# Side-chain edits in a nanobody designed against a DUF4314 domain-containing protein

Target sequence: MRFPNKEMLEFLRREYPSGTRVILVRMDDPQAPPLGTKGTVTGVDDMGSILVDWDNGSHLNVIHGVDVVQKLNKKAK

Starting nanobody (VHH) sequence: QLQLVESGGGLVQAGGSMRLSCAASRNIANFLVGWHRQAPGKQRELVAKIFKTITDYADSVKGRFTISRDNTKNTVYLQMNSLKVEDTAVYYCAALDRRTGPLYWGQGTQVTVSS

Predicted complex (target, then binder):
């Protein structure tokens, strides 16, 4: 888990703007969506968590440096 | 619904130590919990965070501050050692249920470090 100083928060918000499509690669949580579930980023909070609306209806946040997602390319529409 | 109550703040001389507590109204074992601080005239900044057993710190407090948790008491602590005048701030506890967001915030506790 990486500490989100001011520069890291700006980087995360730049890399994960609202609307970014992602796919879940790893999340060690009993309520995690199945691996491979896609979702849409809705923001990055002040602790550096990536807020996601997962396509299966889940809203589990992605903790940067703990969980792993992969961005879908710019043709995610 | 989650309520967070900070305690333990007060006046301390530079070089001293102080422990802050953040008591949660329910189980927070799976929450990402952080301590933020806001000094007069400055923006609020995150200083420490903990998720399960994984911790991290701002460079300005690394080696001096320790975040820890006691899940049996639904409480997160910030042990602050070797305090400096620049550590003077209101300290806020924040917690995130990663399943629901958004962040929950406590009311803050004042820490004043005198020279």

The site on the DUF4314 domain-containing protein consisted mainly of loops. With each chain numbered sequentially, without an antibody scheme, binder L32, L46, K49 and L103 initially surrounded target M47, and L46 also reached target F3 and P4. The binder's CDR2 met target I63 and V66, while its CDR3 arginines, R98 and R99, faced the region around target D29.

All structures and outcomes here were computed predictions, untested by experiment.

## 1. G34Y

With G34Y, the binder was predicted to bind less readily. Its CDR1 glycine had only grazed target M47, and the mutant could not be placed reliably. The tyrosine ring may have needed more room than was available, and glycine was retained.

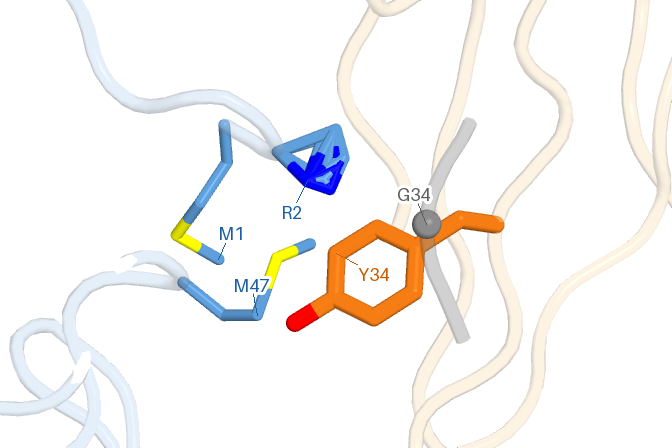
G34Y near target M1, R2 and M47, with the old side chain gray, the new one orange and target residues blue. Only one of the repeated predictions is pictured each time, with dashes for its possible hydrogen bonds; some don't hold up in repeat predictions, and the text doesn't count them.

## 2. F51M

F51M left the binder's predicted hold looser and was discarded. The CDR2 phenylalanine had rested against target I63 and V66, whereas methionine gave no dependable binding geometry. A flexible chain perhaps covered this hydrophobic patch less well than a rigid ring.

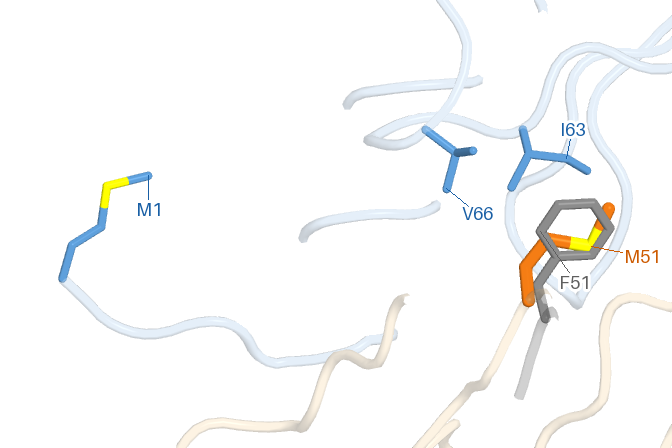
F51M beside target M1, I63 and V66.

## 3. Y57F

Set against the best design so far, the Y57F mutant was indistinguishable in predicted binding. Neither ring made lasting contact with the target from this CDR2 position, so the hydroxyl appeared to matter little. Tyrosine stayed.

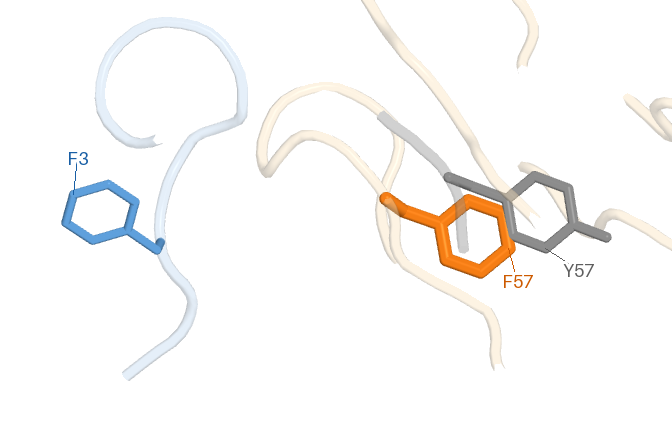
Y57F shown with target F3.

## 4. L32M

L32M made no difference to modelled binding and was not adopted. Both CDR1 side chains lay against target M47. The backbone of binder G101 gained a hydrogen bond to target N61, and binder L103 reached target D46. However, binder K49 lost its hydrogen bond to the target M47 backbone and binder F51 left target V66, possibly cancelling those gains.

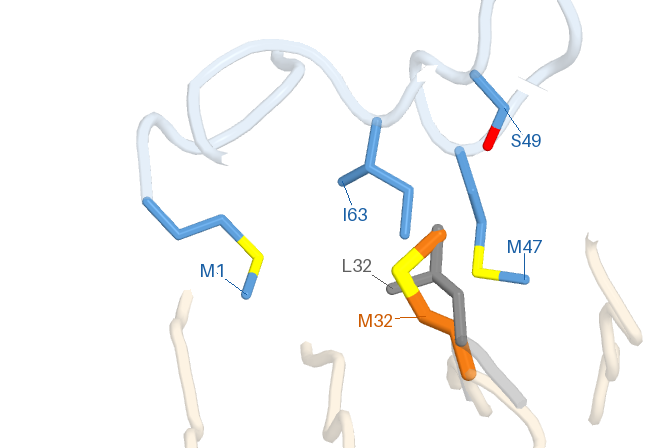
L32M among target M1, M47, S49 and I63.

## 5. I54V

Introduced into CDR2, I54V was neutral for predicted binding. Valine, though one carbon smaller, preserved isoleucine's contact with target V66, suggesting that either branched side chain sufficed. The edit was not kept.

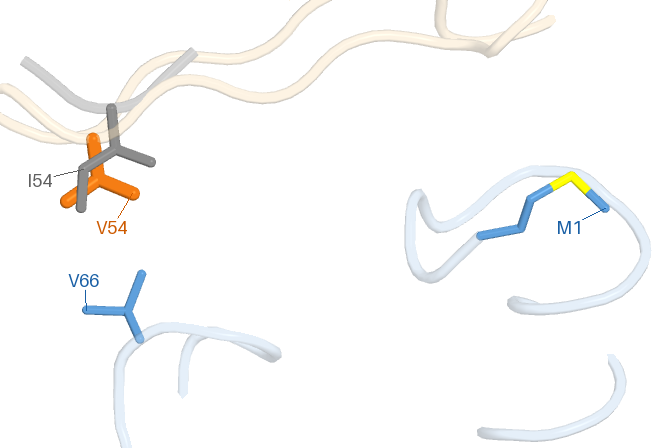
I54V near target M1 and V66.

## 6. F51E

F51E yielded a binder predicted to be looser and was rejected. As with methionine, replacing the ring that covered target I63 and V66 left the complex uncertain. Stripping water from a carboxylate beside these nonpolar residues would probably be costly.

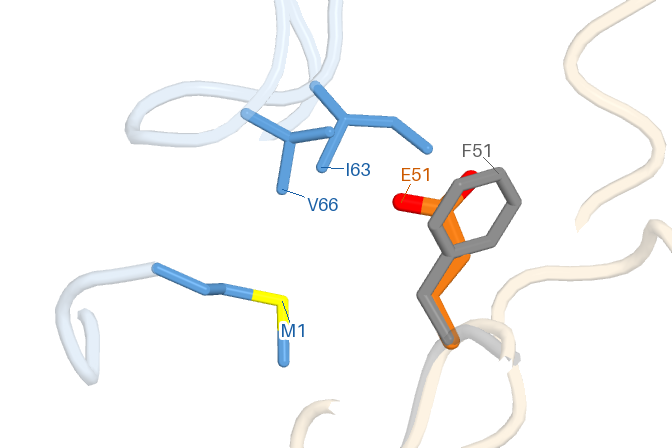
The F51E mutant laid onto the earlier design's pose, with target M1, I63 and V66.

## 7. K49I

Carrying K49I, the binder was expected to bind more readily. The CDR2 lysine had donated a hydrogen bond to the backbone of target M47; isoleucine instead nestled against target M1, F3 and P4. Binder R98 also gained a hydrogen bond to the target N61 backbone. Covering the target's nonpolar N-terminal residues plausibly outweighed the lost polar contact, and this mutant became the best design so far.

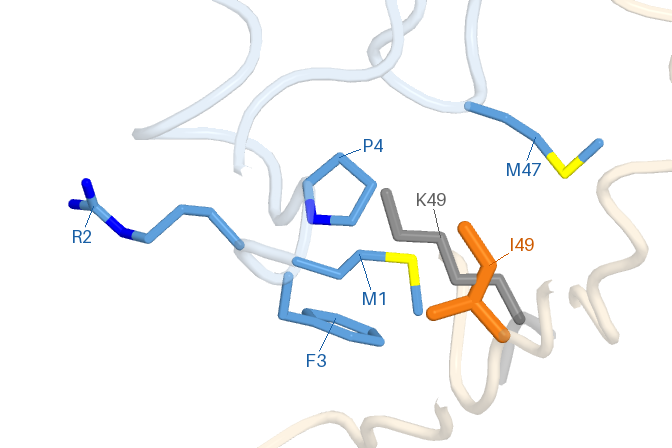
K49I among target M1, R2, F3, P4 and M47.

## 8. R99L

R99L loosened the predicted hold relative to the K49I design and was dropped. Leucine maintained the CDR3 arginine's packing against target Q31 and L60 but could not form its salt bridge with target D29, a likely reason for the decline. Binder L103 also gained contact with target D45, while binder A94 lost target M47.

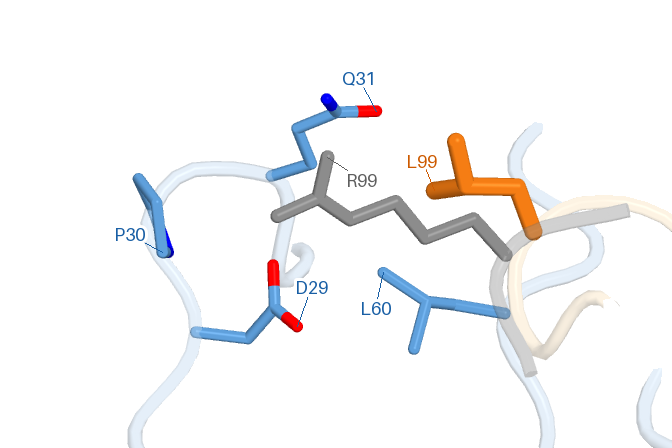
R99L beside target D29, P30, Q31 and L60.

## 9. R99E

Compared with the best design so far, the R99E mutant showed inferior computed binding. Packing against target Q31 and L60 again survived, and the salt bridge to target D29 again disappeared. Glutamate may additionally have repelled that aspartate. Together, the two replacements suggested that positive charge mattered here, and arginine remained.

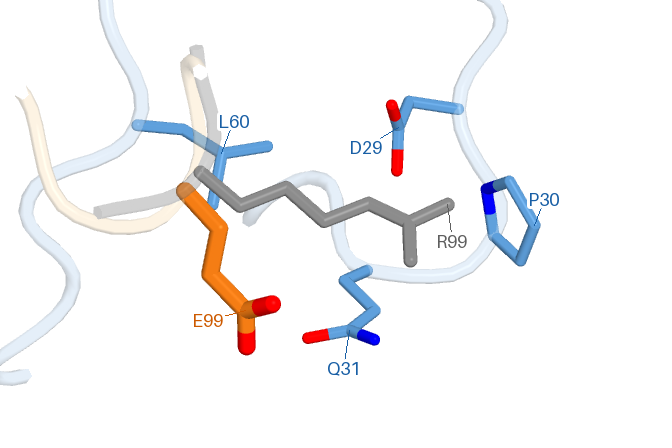
R99E beside target D29, P30, Q31 and L60.

## 10. Y57F in the K49I background

With K49I present, Y57F made the design bind no differently in the prediction. Both rings merely brushed target F3. Binder A94 lost its contact with target M47 at no evident cost, and the edit was set aside.

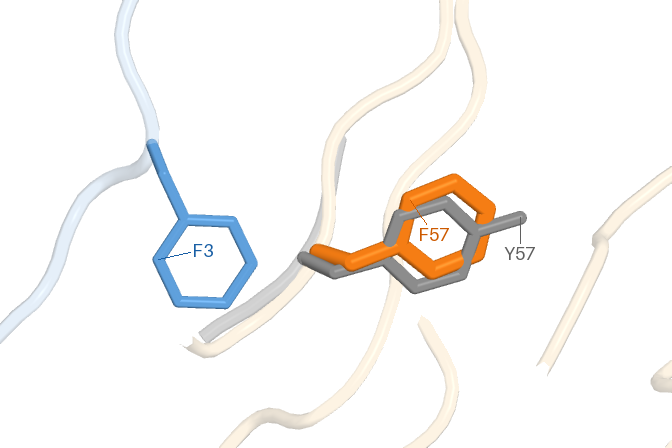
Y57F near target F3.

## 11. R98I

Introduced into CDR3, R98I was a large setback for predicted binding. Arginine had formed salt bridges with target D29 and D67, lain against target M27, L60 and I63, and hydrogen-bonded to the target N61 backbone through both its main chain and side chain. The mutant had no credible docked arrangement and was discarded. Isoleucine presumably lacked the reach and charge to sustain this network.

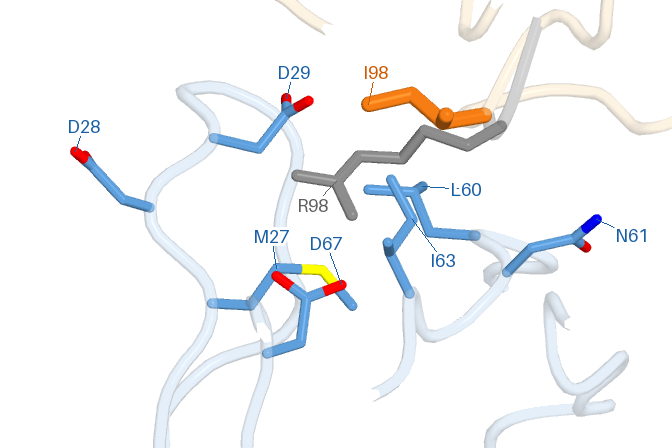
The R98I mutant laid onto the earlier design's pose, with target M27, D29, L60, N61, I63 and D67.

## 12. Y57V

Y57V yielded a binder computed to match the best design so far and was not retained. Valine, like tyrosine, only skimmed target F3, so a ring seemed unnecessary. Hydrogen bonds from binder D56 and R98 to the backbones of target F3 and N61, respectively, were lost without apparent penalty.

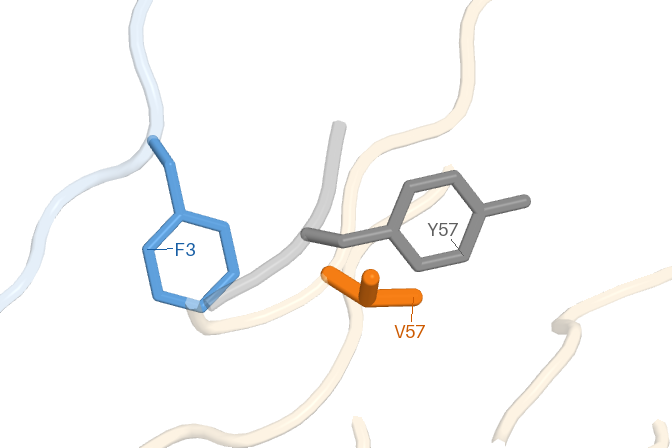
Y57V shown with target F3.

## 13. L103A

With L103A, the binder was predicted to engage the target less readily. The CDR3 leucine had leaned on target M47, whereas alanine made no persistent contact. Binder A94 also lost that methionine, and binder R99 lost its salt bridge to target D29. Shortening the side chain probably left target M47 less enclosed, and leucine was kept.

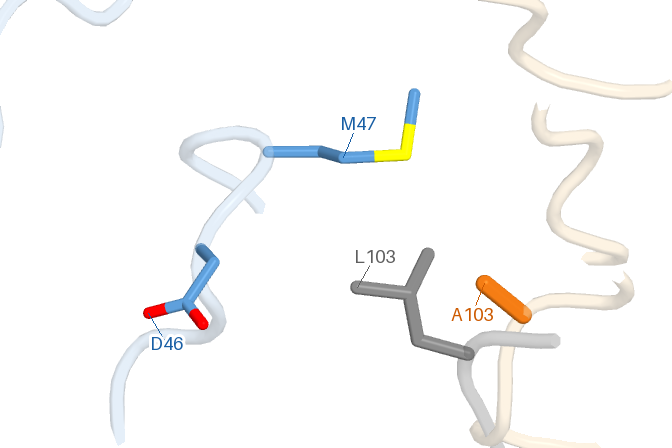
L103A near target D46 and M47.

## 14. A95I

A95I left the modelled hold looser and was rejected. The CDR3 alanine had scarcely reached target M47; isoleucine found no stable partner, and the binder shifted. Binder L32 moved from target M47 to M1, and binder L46 and I49 both lost target P4. New contacts from binder L96 to target M47 and from the binder L46 backbone to target D46 apparently did not compensate. The added bulk may have acted indirectly by displacing the loop.

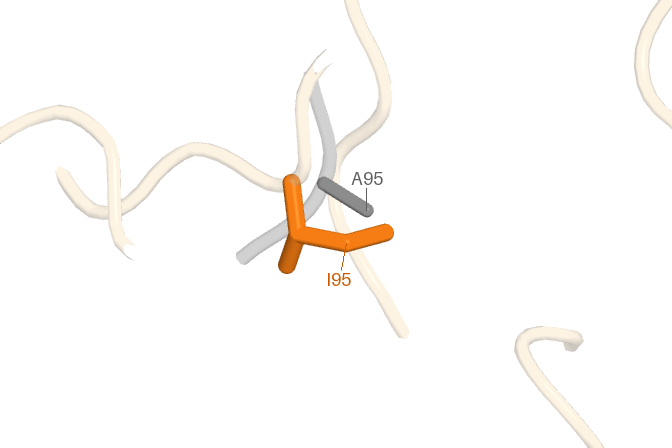
A95I, with the old binder laid onto the new pose and no target residue close enough to draw.

## 15. L32R

Against the best design so far, the L32R mutant was inferior in predicted binding and was dropped. Arginine exchanged leucine's packing on target M47 for hydrogen bonds to that residue's backbone and to target S49, plus contact with target I63. Binder R99 gained a hydrogen bond to target Q31, but binder I49 lost target M1 and P4, and binder F51 lost target V66. The polar gains seemingly did not repay the nonpolar losses.

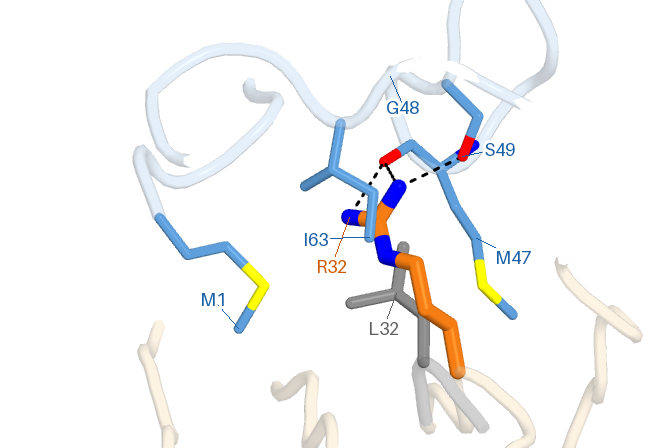
L32R among target M1, M47, G48, S49 and I63.

## 16. D56M

D56M made the design bind no differently by prediction, so aspartate stayed. This CDR2 residue had touched target F3 and hydrogen-bonded to its backbone. Methionine lay along target M1, R2 and F3, while binder I49 lost target P4. Broader packing may have roughly balanced the losses.

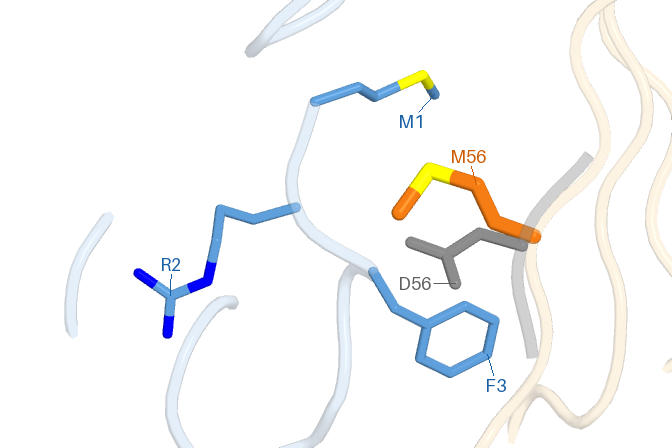
D56M beside target M1, R2 and F3.

## 17. L96S

Introduced into CDR3, L96S improved predicted binding and was carried forward with K49I. Leucine had made only glancing contact with target D45, M47, S49 and N61, whereas serine hydrogen-bonded to N61. New hydrogen bonds also joined the binder R99 backbone to target N61 and binder T100 to the target H59 backbone. A small polar residue seemed to suit these largely polar surroundings, even though binder R98 lost target M27, and binder R99 lost target Q31 and its salt bridge to target D29.

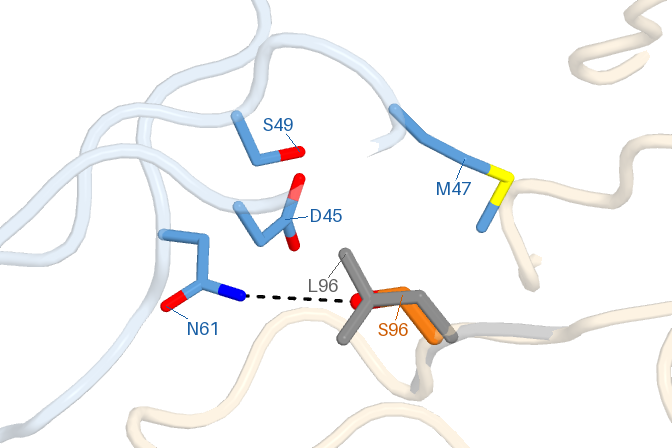
L96S among target D45, M47, S49 and N61.

## 18. L32V

Applied to the best design so far, L32V yielded a tighter predicted binder and was kept. Valine preserved the contact with target M47 and added target I63. Binder R98 settled against target M27 and D29, and binder R99 recovered its salt bridge, although the recently gained hydrogen bonds of binder R99 and T100 disappeared. A compact nonpolar side chain may have seated the binder better than leucine, methionine or arginine.

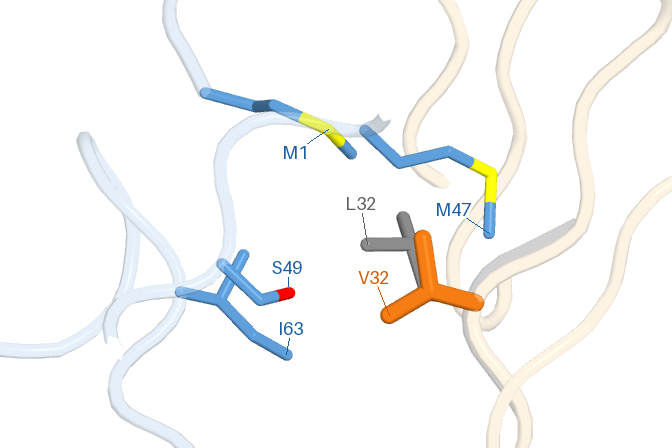
L32V among target M1, M47, S49 and I63.

## The final design and the target's preferences

The best design overall combined K49I, L96S and L32V. It was predicted to bind far better than the start, with a confidently modelled interface.

Final sequence: QLQLVESGGGLVQAGGSMRLSCAASRNIANFVVGWHRQAPGKQRELVAIIFKTITDYADSVKGRFTISRDNTKNTVYLQMNSLKVEDTAVYYCAASDRRTGPLYWGQGTQVTVSS

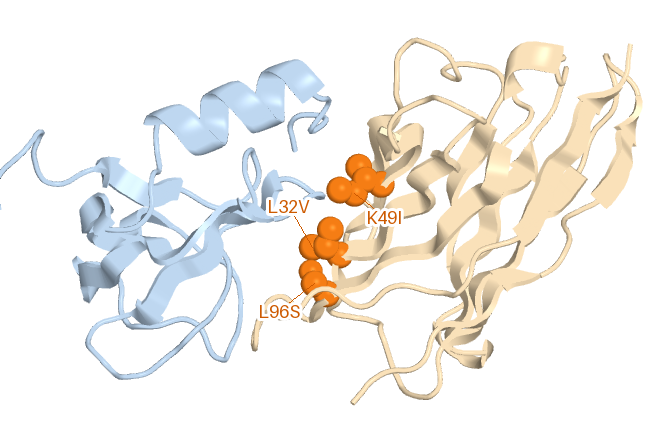
The final complex, with the target pale blue, the binder pale orange and side chains differing from the start as orange spheres.

The predictions favored arginine at binder positions 98 and 99: R98 paired with target D29 and D67, and R99 with D29. Binder R44, never edited, formed another salt bridge with target D46. Nonpolar residues carried much of the remaining interface, with compact V32 and larger L103 against target M47, I49 against target M1, F3, P4 and M47, and aromatic F51 against target I63. At binder position 96, a small hydrogen-bonding residue was preferred to leucine, although its bond to target N61 was not among the final design's steady contacts.

Binder positions 54, 56 and 57 tolerated the edits tried without predicted benefit. The predictions disfavored bulk at binder positions 34 and 95, arginine at 32, loss of the ring at 51, shortening at 103 and loss of arginine at 99 or, above all, at 98.